Scientist: The target is a flavin reductase family protein from Nocardioides.

Target sequence: MTATADAFKAAFRRHPAGVAIVVGEGEAGPVGITASSVASVSAAPPMLSFSLARGGASAGVIAGSERIAVMLLTTGHKGLAESFARSGGDRFTPDQPWRHSPDALPVVEGAAAVLHGSVTRVVPAGDSWLVLVTVDDVVLGEAGDPLVYHDRRWWTPAELREEALAAPDAEA

Starting binder: LEAFIASLDAEQLREYLRYIVKALAEAADRDEPIEVFMELNRMFSRALRKKRGGKYAAYSNDNNDLFQ

Here is the predicted structure of the unmutated complex.
Amino acid sequence: MTATADAFKAAFRRHPAGVAIVVGEGEAGPVGITASSVASVSAAPPMLSFSLARGGASAGVIAGSERIAVMLLTTGHKGLAESFARSGGDRFTPDQPWRHSPDALPVVEGAAAVLHGSVTRVVPAGDSWLVLVTVDDVVLGEAGDPLVYHDRRWWTPAELREEALAAPDAEA
Amino acid sequence: LEAFIASLDAEQLREYLRYIVKALAEAADRDEPIEVFMELNRMFSRALRKKRGGKYAAYSNDNNDLFQ
Repeated sequence: MTATADAFKAAFRRHPAGVAIVVGEGEAGPVGITASSVASVSAAPPMLSFSLARGGASAGVIAGSERIAVMLLTTGHKGLAESFARSGGDRFTPDQPWRHSPDALPVVEGAAAVLHGSVTRVVPAGDSWLVLVTVDDVVLGEAGDPLVYHDRRWWTPAELREEALAAPDAEA
Repeated sequence: LEAFIASLDAEQLREYLRYIVKALAEAADRDEPIEVFMELNRMFSRALRKKRGGKYAAYSNDNNDLFQ
């Protein structure tokens, strides 16, 4: 590990990221990971991207999946996000908030949004793959409080208010 | 190729899918085109769903894996 690589990791610990779960289809059932790299890429056509570490057991399955479901998470999903980020974490258990359908991949109940699509490109990028997904269906949930990962901790944003011109302090 | 895929049972399809996923990962690691493996994965996955009546597999596990 170089000094530049250490500084790179330190820099990105300062950059907050929204948290999602990405689900694909494995030969024995659904496969999923927590991702903090999901980004909007294009509105026309709708496309998103995410990074996928090569060493994960699920990486090849997700990269090769015909269908992908991406769930944008809220603070109520922190435990679910932790389980899908951890090697060996519980996945798709009955106590997790999954909505199952025989006609589609399972999706997270209460997600702020569910984006359905197909993987259209996988680009090698160092120790990861950059995955591009063309989105063909979007289901909005209640917005909720977004789940954010920042500095190795979990957060939700507080709105910054634009200051109106404050009245002068009459008490001087 | 479609006729070959149609001739396979579910267990054979799963074995091919495991191989295709491995081959995809190896090609991507070498910065080689992966489009053929993505298409193969789609073909075999569709065939496997067809064996299940077009349905996605229910996930297993602590849910008694669909009652053997």

All structures and binding effects here are computed predictions, not measurements.

The first round is R49N. The binder's R49, in helix 3, forms salt bridges with target E25 and E66. If built, would this variant beat the starting design?

Colleague: Probably not; it is predicted to fall far short. No reliable binding pose emerges. Short, neutral asparagine presumably cannot bridge the two glutamates.

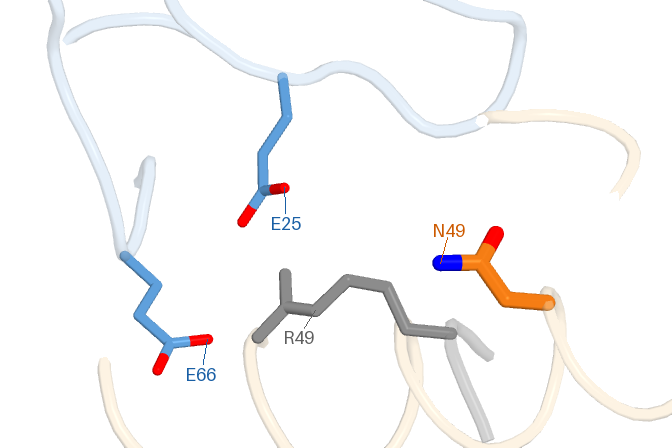
R49N beside target E25 and E66, with the old side chain gray, the new one orange and target residues blue. These views use one predicted model apiece and draw its polar contacts as dashes; only those that persist from model to model count as bonds in the text.

Scientist: Binder loop residue Y56 rests against target E25 and D103 to L105, and hydrogen-bonds backbone to backbone with P102. Is Y56H a weaker or stronger partner?

Colleague: Weaker, by prediction. Its placement is uncertain, but the smaller, more polar histidine may cover that patch less well.

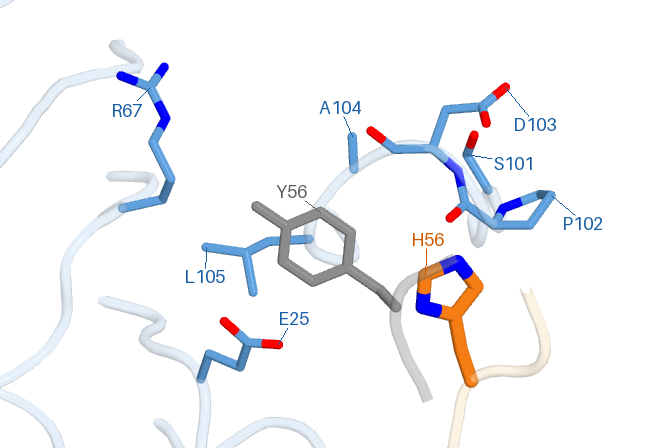
Y56H laid onto the earlier pose, near target E25 and S101 to L105.

Scientist: The binder's A58, in the same loop, has no stable target contact. If the running best acquires A58P, which way does binding move?

Colleague: Probably nowhere; predicted binding stays about flat. Proline grazes target A28, and binder Y59 loses its hydrogen bond to the target's F92 backbone, apparently at little cost.

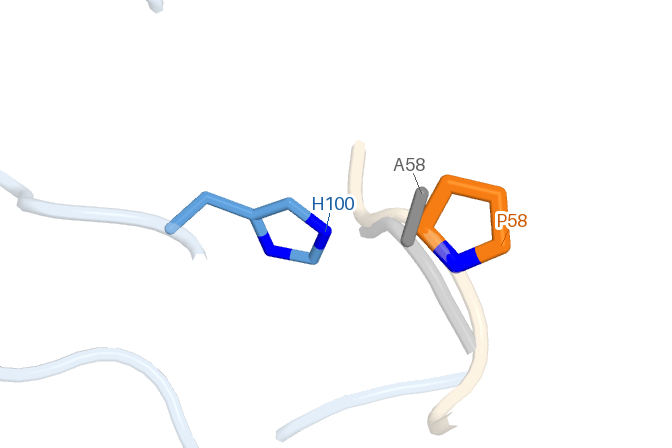
A58P near target H100.

Scientist: In helix 2, binder R14 and R18 lie against target E27, R18 with a salt bridge, while Y56 covers the patch around target D103. Would R14K+R18I+Y56W beat the running best?

Colleague: Probably not; it is expected to bind less well, and has no dependable pose. Isoleucine cannot keep the salt bridge and tryptophan may crowd the loop, but their effects can't be separated.

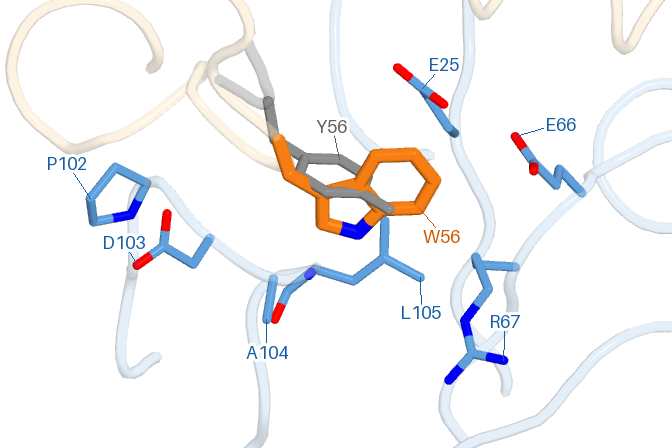
Y56W near target E25, E66, R67 and P102 to L105.

Scientist: Binder L24 brushes target A63 and G64, I34 rests on V122, and N41 hydrogen-bonds to the G64 backbone. Is L24Y+I34L+N41E weaker or stronger?

Colleague: Much weaker, the predictions say. The complex is too uncertain to assign blame, though glutamate beside an already acidic surface could contribute.

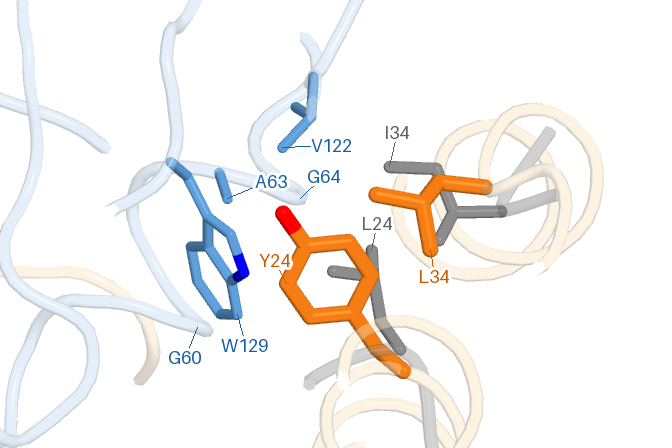
L24Y and I34L laid onto the earlier pose, with target G60, A63, G64, V122 and W129.

Scientist: Binder loop residue K55 touches target P102 and pairs with the charge of D103. Where would K55Y take binding?

Colleague: Upward, by prediction, so it becomes the running best. Y55 lies against target E25 and P102 to L105, taking over Y56's backbone bond to P102. Binder Y56 leaves target D103 and A104 and hydrogen-bonds to the G26 and G29 backbones. Broad ring packing seems worth more here than an exposed salt bridge.

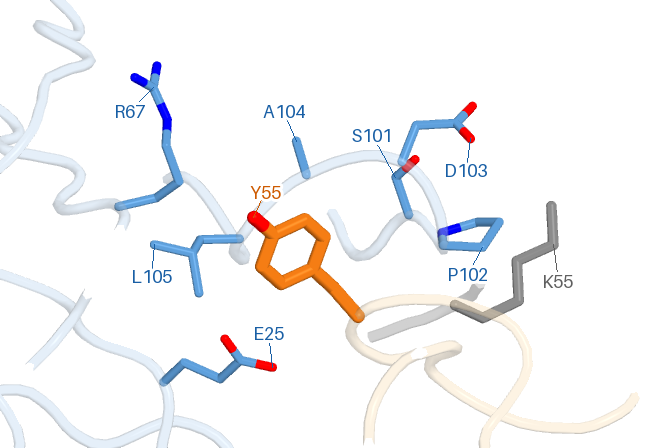
K55Y, with the old binder laid onto the new pose, near target E25 and S101 to L105.

Scientist: Binder L24 skims target G60, A63 and G64, while R42 touches E66 and bonds to the V119 backbone. Binder Y56 now contacts target E25, G29, P30 and P106, with hydrogen bonds to G26, G29 and S101. Would L24F+R42K+Y56L outdo the running best?

Colleague: Most likely, yes; predicted binding improves, and all three carry forward. In a shifted pose, F24 settles against target G60, A63, G64 and W129, K42 keeps only E66, and L56 only G29. Binder R14 and R52 gain a salt bridge and a hydrogen bond, respectively, with target E27. A flat ring plausibly suits the glycine-rich patch, but no single mutation can take the credit.

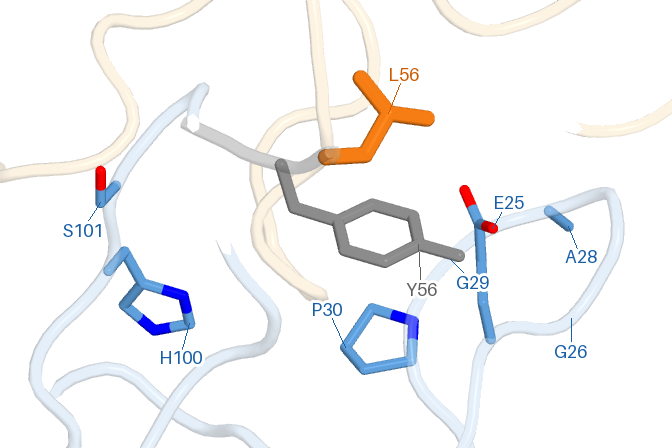
Y56L near target E25, G26, G29, P30 and S101.

Scientist: The binder's A28, in helix 2, touches target W129. Does A28V make a weaker or stronger partner?

Colleague: Stronger in the model, and it is kept. Valine reaches target V122 as well as W129. Filling that hydrophobic space probably outweighs the loss of binder N41's hydrogen bond to target G64.

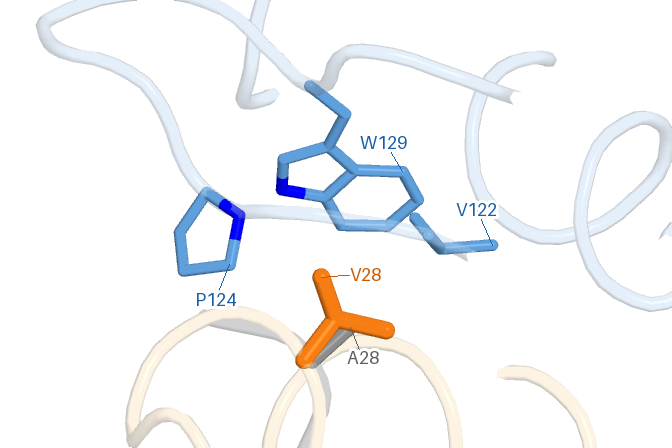
A28V beside target V122, P124 and W129.

Scientist: Binder V28 now sits on target V122 and W129. In the loop, binder A58 grazes target P30 and F92, and N64 has no lasting contact. Which way would V28S+A58M+N64Y move binding?

Colleague: Sharply downward, as modelled. S28 only brushes target R54, M58 meets G29 and P30, and Y64 skims R91. Binder D29 also loses a hydrogen bond to target W129. Giving up valine's hydrophobic packing is a plausible cause, though it isn't isolated.

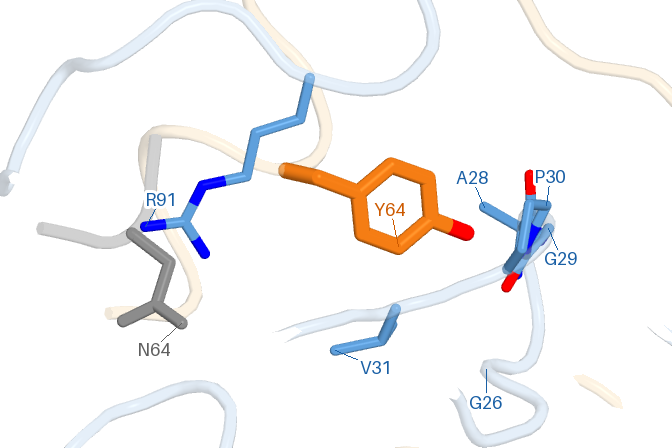
N64Y, with the old binder laid onto the new pose, near target G29, P30 and R91.

Scientist: Binder Y55 covers target E25 and P102 to L105, with a backbone bond to P102. Would a Y55P variant beat the running best?

Colleague: Probably not; it is predicted to fall short. Proline retains only packing against target P102. It has neither an aromatic ring nor a backbone NH, which likely explains the lost coverage and hydrogen bond.

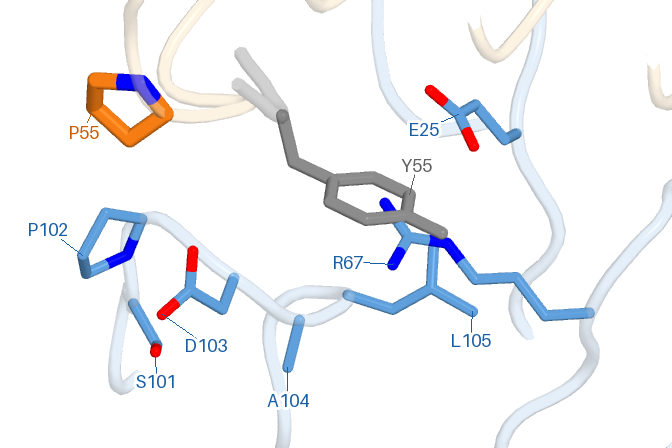
Y55P near target E25, R67 and S101 to L105.

Scientist: Binder R49 still bridges target E25 and E66. Is R49L a weaker or stronger partner?

Colleague: Far weaker, it appears from the prediction. Leucine hardly reaches E25, the binder shifts, and contacts with target P124 and G29 disappear. A hydrophobic side chain seems no substitute for the charge pairing.

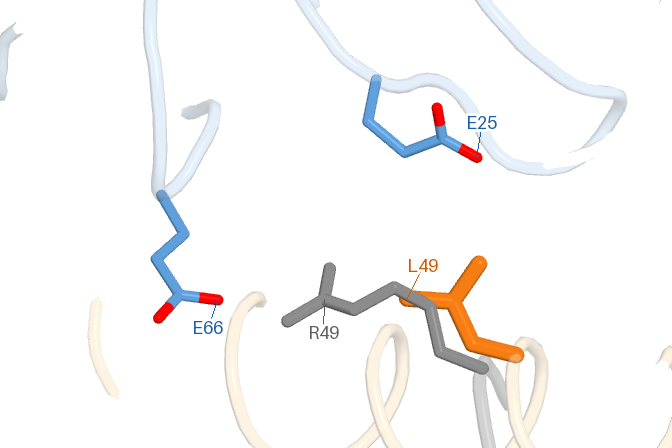
R49L beside target E25 and E66.

Scientist: Binder M38, in helix 3, lies on target V119, R49 holds the two glutamates, and Y55 covers the P102 loop. What would M38L+R49K+Y55K do to binding?

Colleague: The expected move is steeply downward. The pose changes, L38 meets target G64 instead, and neither lysine finds a stable contact. Positive charge alone may not suffice at position 49, although the other mutations cloud that reading.

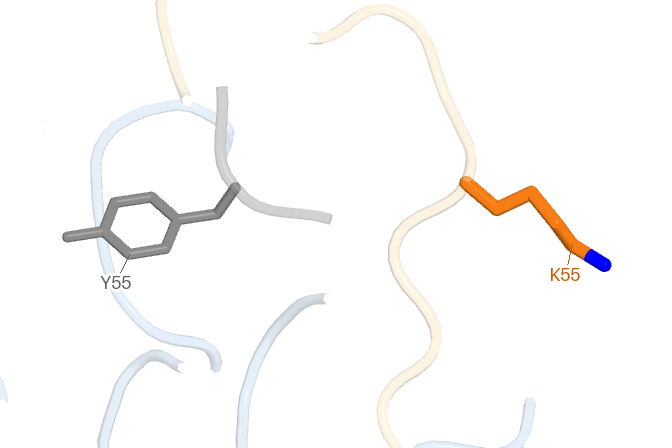
Y55K, with the old binder laid onto the new pose and no target residue close enough to draw.

Scientist: Binder L48, also in helix 3, leans on target E27. If L48K were built, would it surpass the running best?

Colleague: Probably not; computed binding is far poorer, with no trustworthy pose. Lysine near glutamate sounds attractive, but leucine may supply nonpolar packing, against the target or within the binder, that lysine cannot.

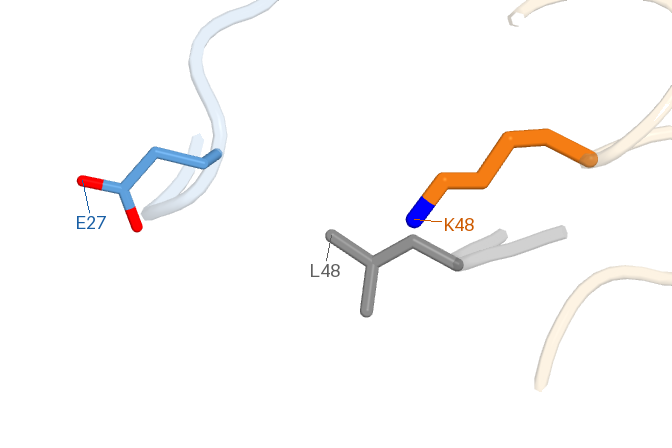
L48K laid onto the earlier pose, beside target E27.

Scientist: Binder loop residue A57 touches target H100. Is A57Y weaker or stronger?

Colleague: Apparently neither; the predictions are about even, so alanine stays. Tyrosine extends the contact to target S101 and P102, and the contacts don't explain why that brings no gain.

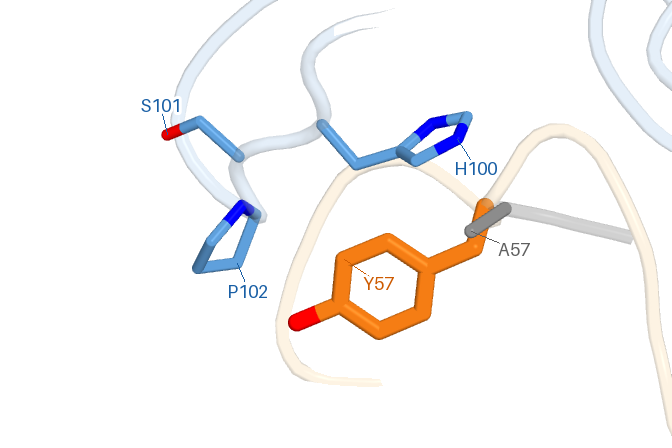
A57Y beside target H100, S101 and P102.

Scientist: Binder R49 pairs with target E25 and E66, G53 just reaches P102, and binder L66 has no regular partner. Where would binding go with R49Y+G53W+L66G?

Colleague: Far downward, by prediction, and no clear pose forms. Losing arginine is a natural suspect, but replacing a flexible glycine with tryptophan, or removing the leucine side chain, could also disturb the loop.

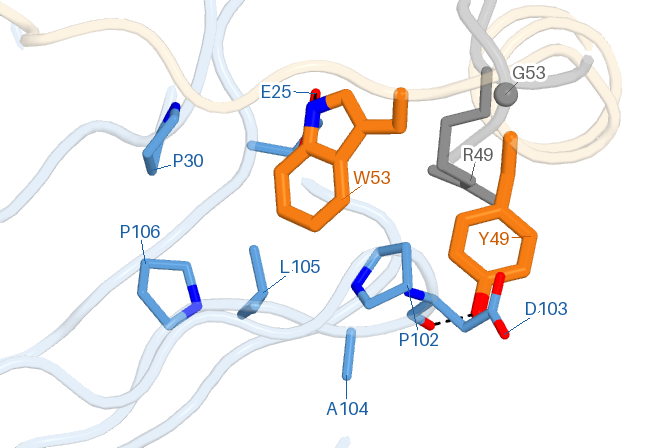
R49Y and G53W near target E25, P30 and P102 to P106.

Scientist: Would R49Y alone, replacing that same bridge between target E25 and E66, beat the running best?

Colleague: Probably not; it is modelled as far weaker. The binder repositions, and Y49 hydrogen-bonds to the target's P102 backbone instead. This mutation is enough for a large drop, probably because both salt bridges go.

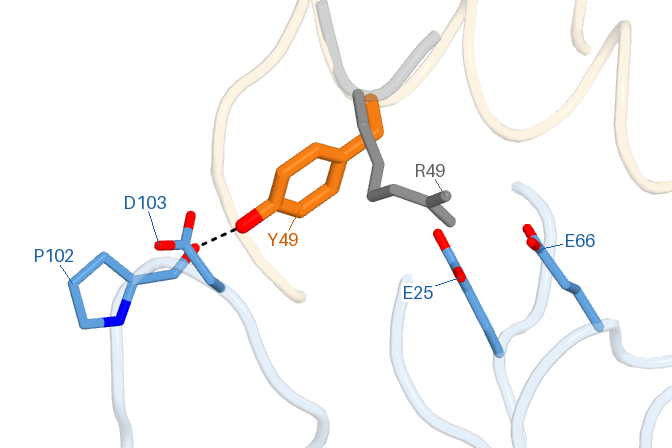
R49Y with target E25, E66, P102 and D103.

Scientist: Binder D31, in the loop after helix 2, rests on target P124. Is D31S a weaker or stronger partner?

Colleague: Neither, as far as the predictions tell, and aspartate stays. Serine only grazes P124, suggesting that this contact contributes little.

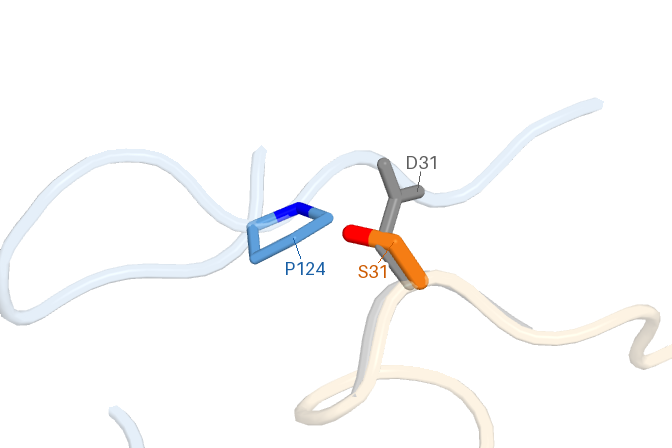
D31S beside target P124.

Scientist: Binder V21, in helix 2, fits against target G60 and V61. If the running best acquires V21L, which way does binding move?

Colleague: Steeply downward in the model. Leucine touches the same residues, but binder F24 loses contact with target G60, even as N41 regains its bond to G64. The longer side chain may hold the helix off a closely fitting surface, though these small contact changes hardly explain so large a drop.

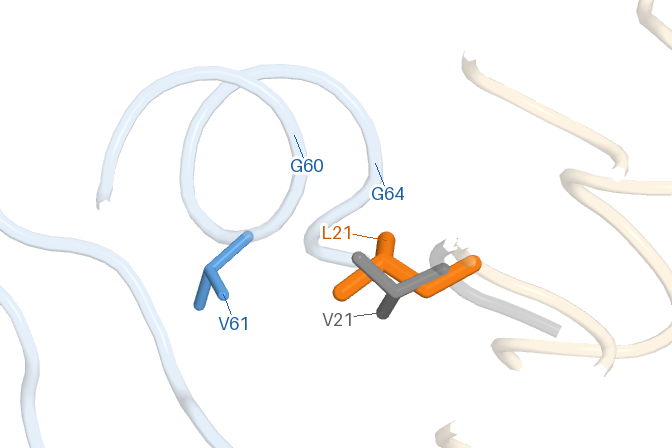
V21L beside target G60, V61 and G64.

Scientist: D65, near the binder's C terminus, makes no consistent target contact. Would D65N beat the running best?

Colleague: Probably not; they are predicted to be about even, so it isn't kept. Asparagine finds no partner either, so this charge seems unimportant to the interface.

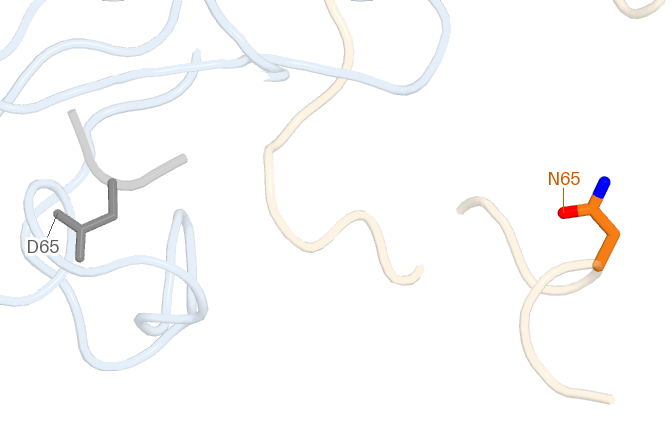
D65N, with the old binder laid onto the new pose and no target residue near enough to draw.

Scientist: Which design is best overall?

Colleague: The one carrying L24F+A28V+R42K+K55Y+Y56L. It is predicted to bind far better than the start, with a confidently modelled interface.

Final binder: LEAFIASLDAEQLREYLRYIVKAFAEAVDRDEPIEVFMELNKMFSRALRKKRGGYLAAYSNDNNDLFQ

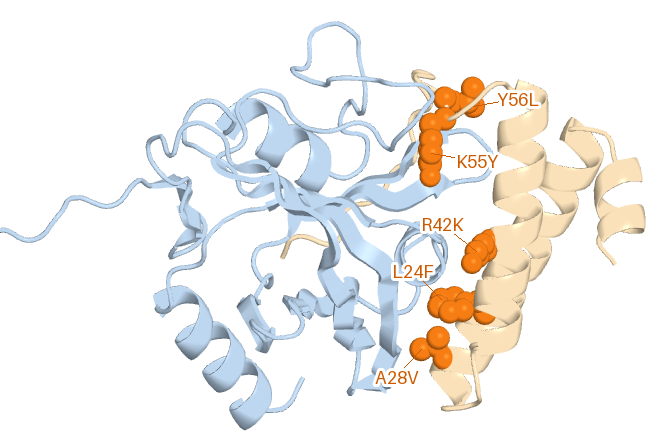
The whole final complex, with the target pale blue, the binder pale orange and side chains that differ from the start as orange spheres.

Scientist: So what does this target want from a binder?

Colleague: The predictions favor positive side chains facing its glutamates: above all binder R49 between target E25 and E66, with R14 and R18 at E27 and R46 at E66. Binder position 48, though, does better as leucine than lysine.

They also favor closely sized hydrophobic residues on helix 2: V21 against target G60 and V61, and V28 against V122 and W129. Binder F24 fits alongside them, although its benefit is seen only in combination. In the binder's loop, they favor tyrosine at 55, lying along target P102 to L105 with its backbone free to hydrogen-bond.

They argue against replacing the binder's R49, lengthening V21 to leucine, putting proline at 55 and, less certainly, making 28 polar. The single mutations at binder positions 31, 57, 58 and 65 make little predicted difference.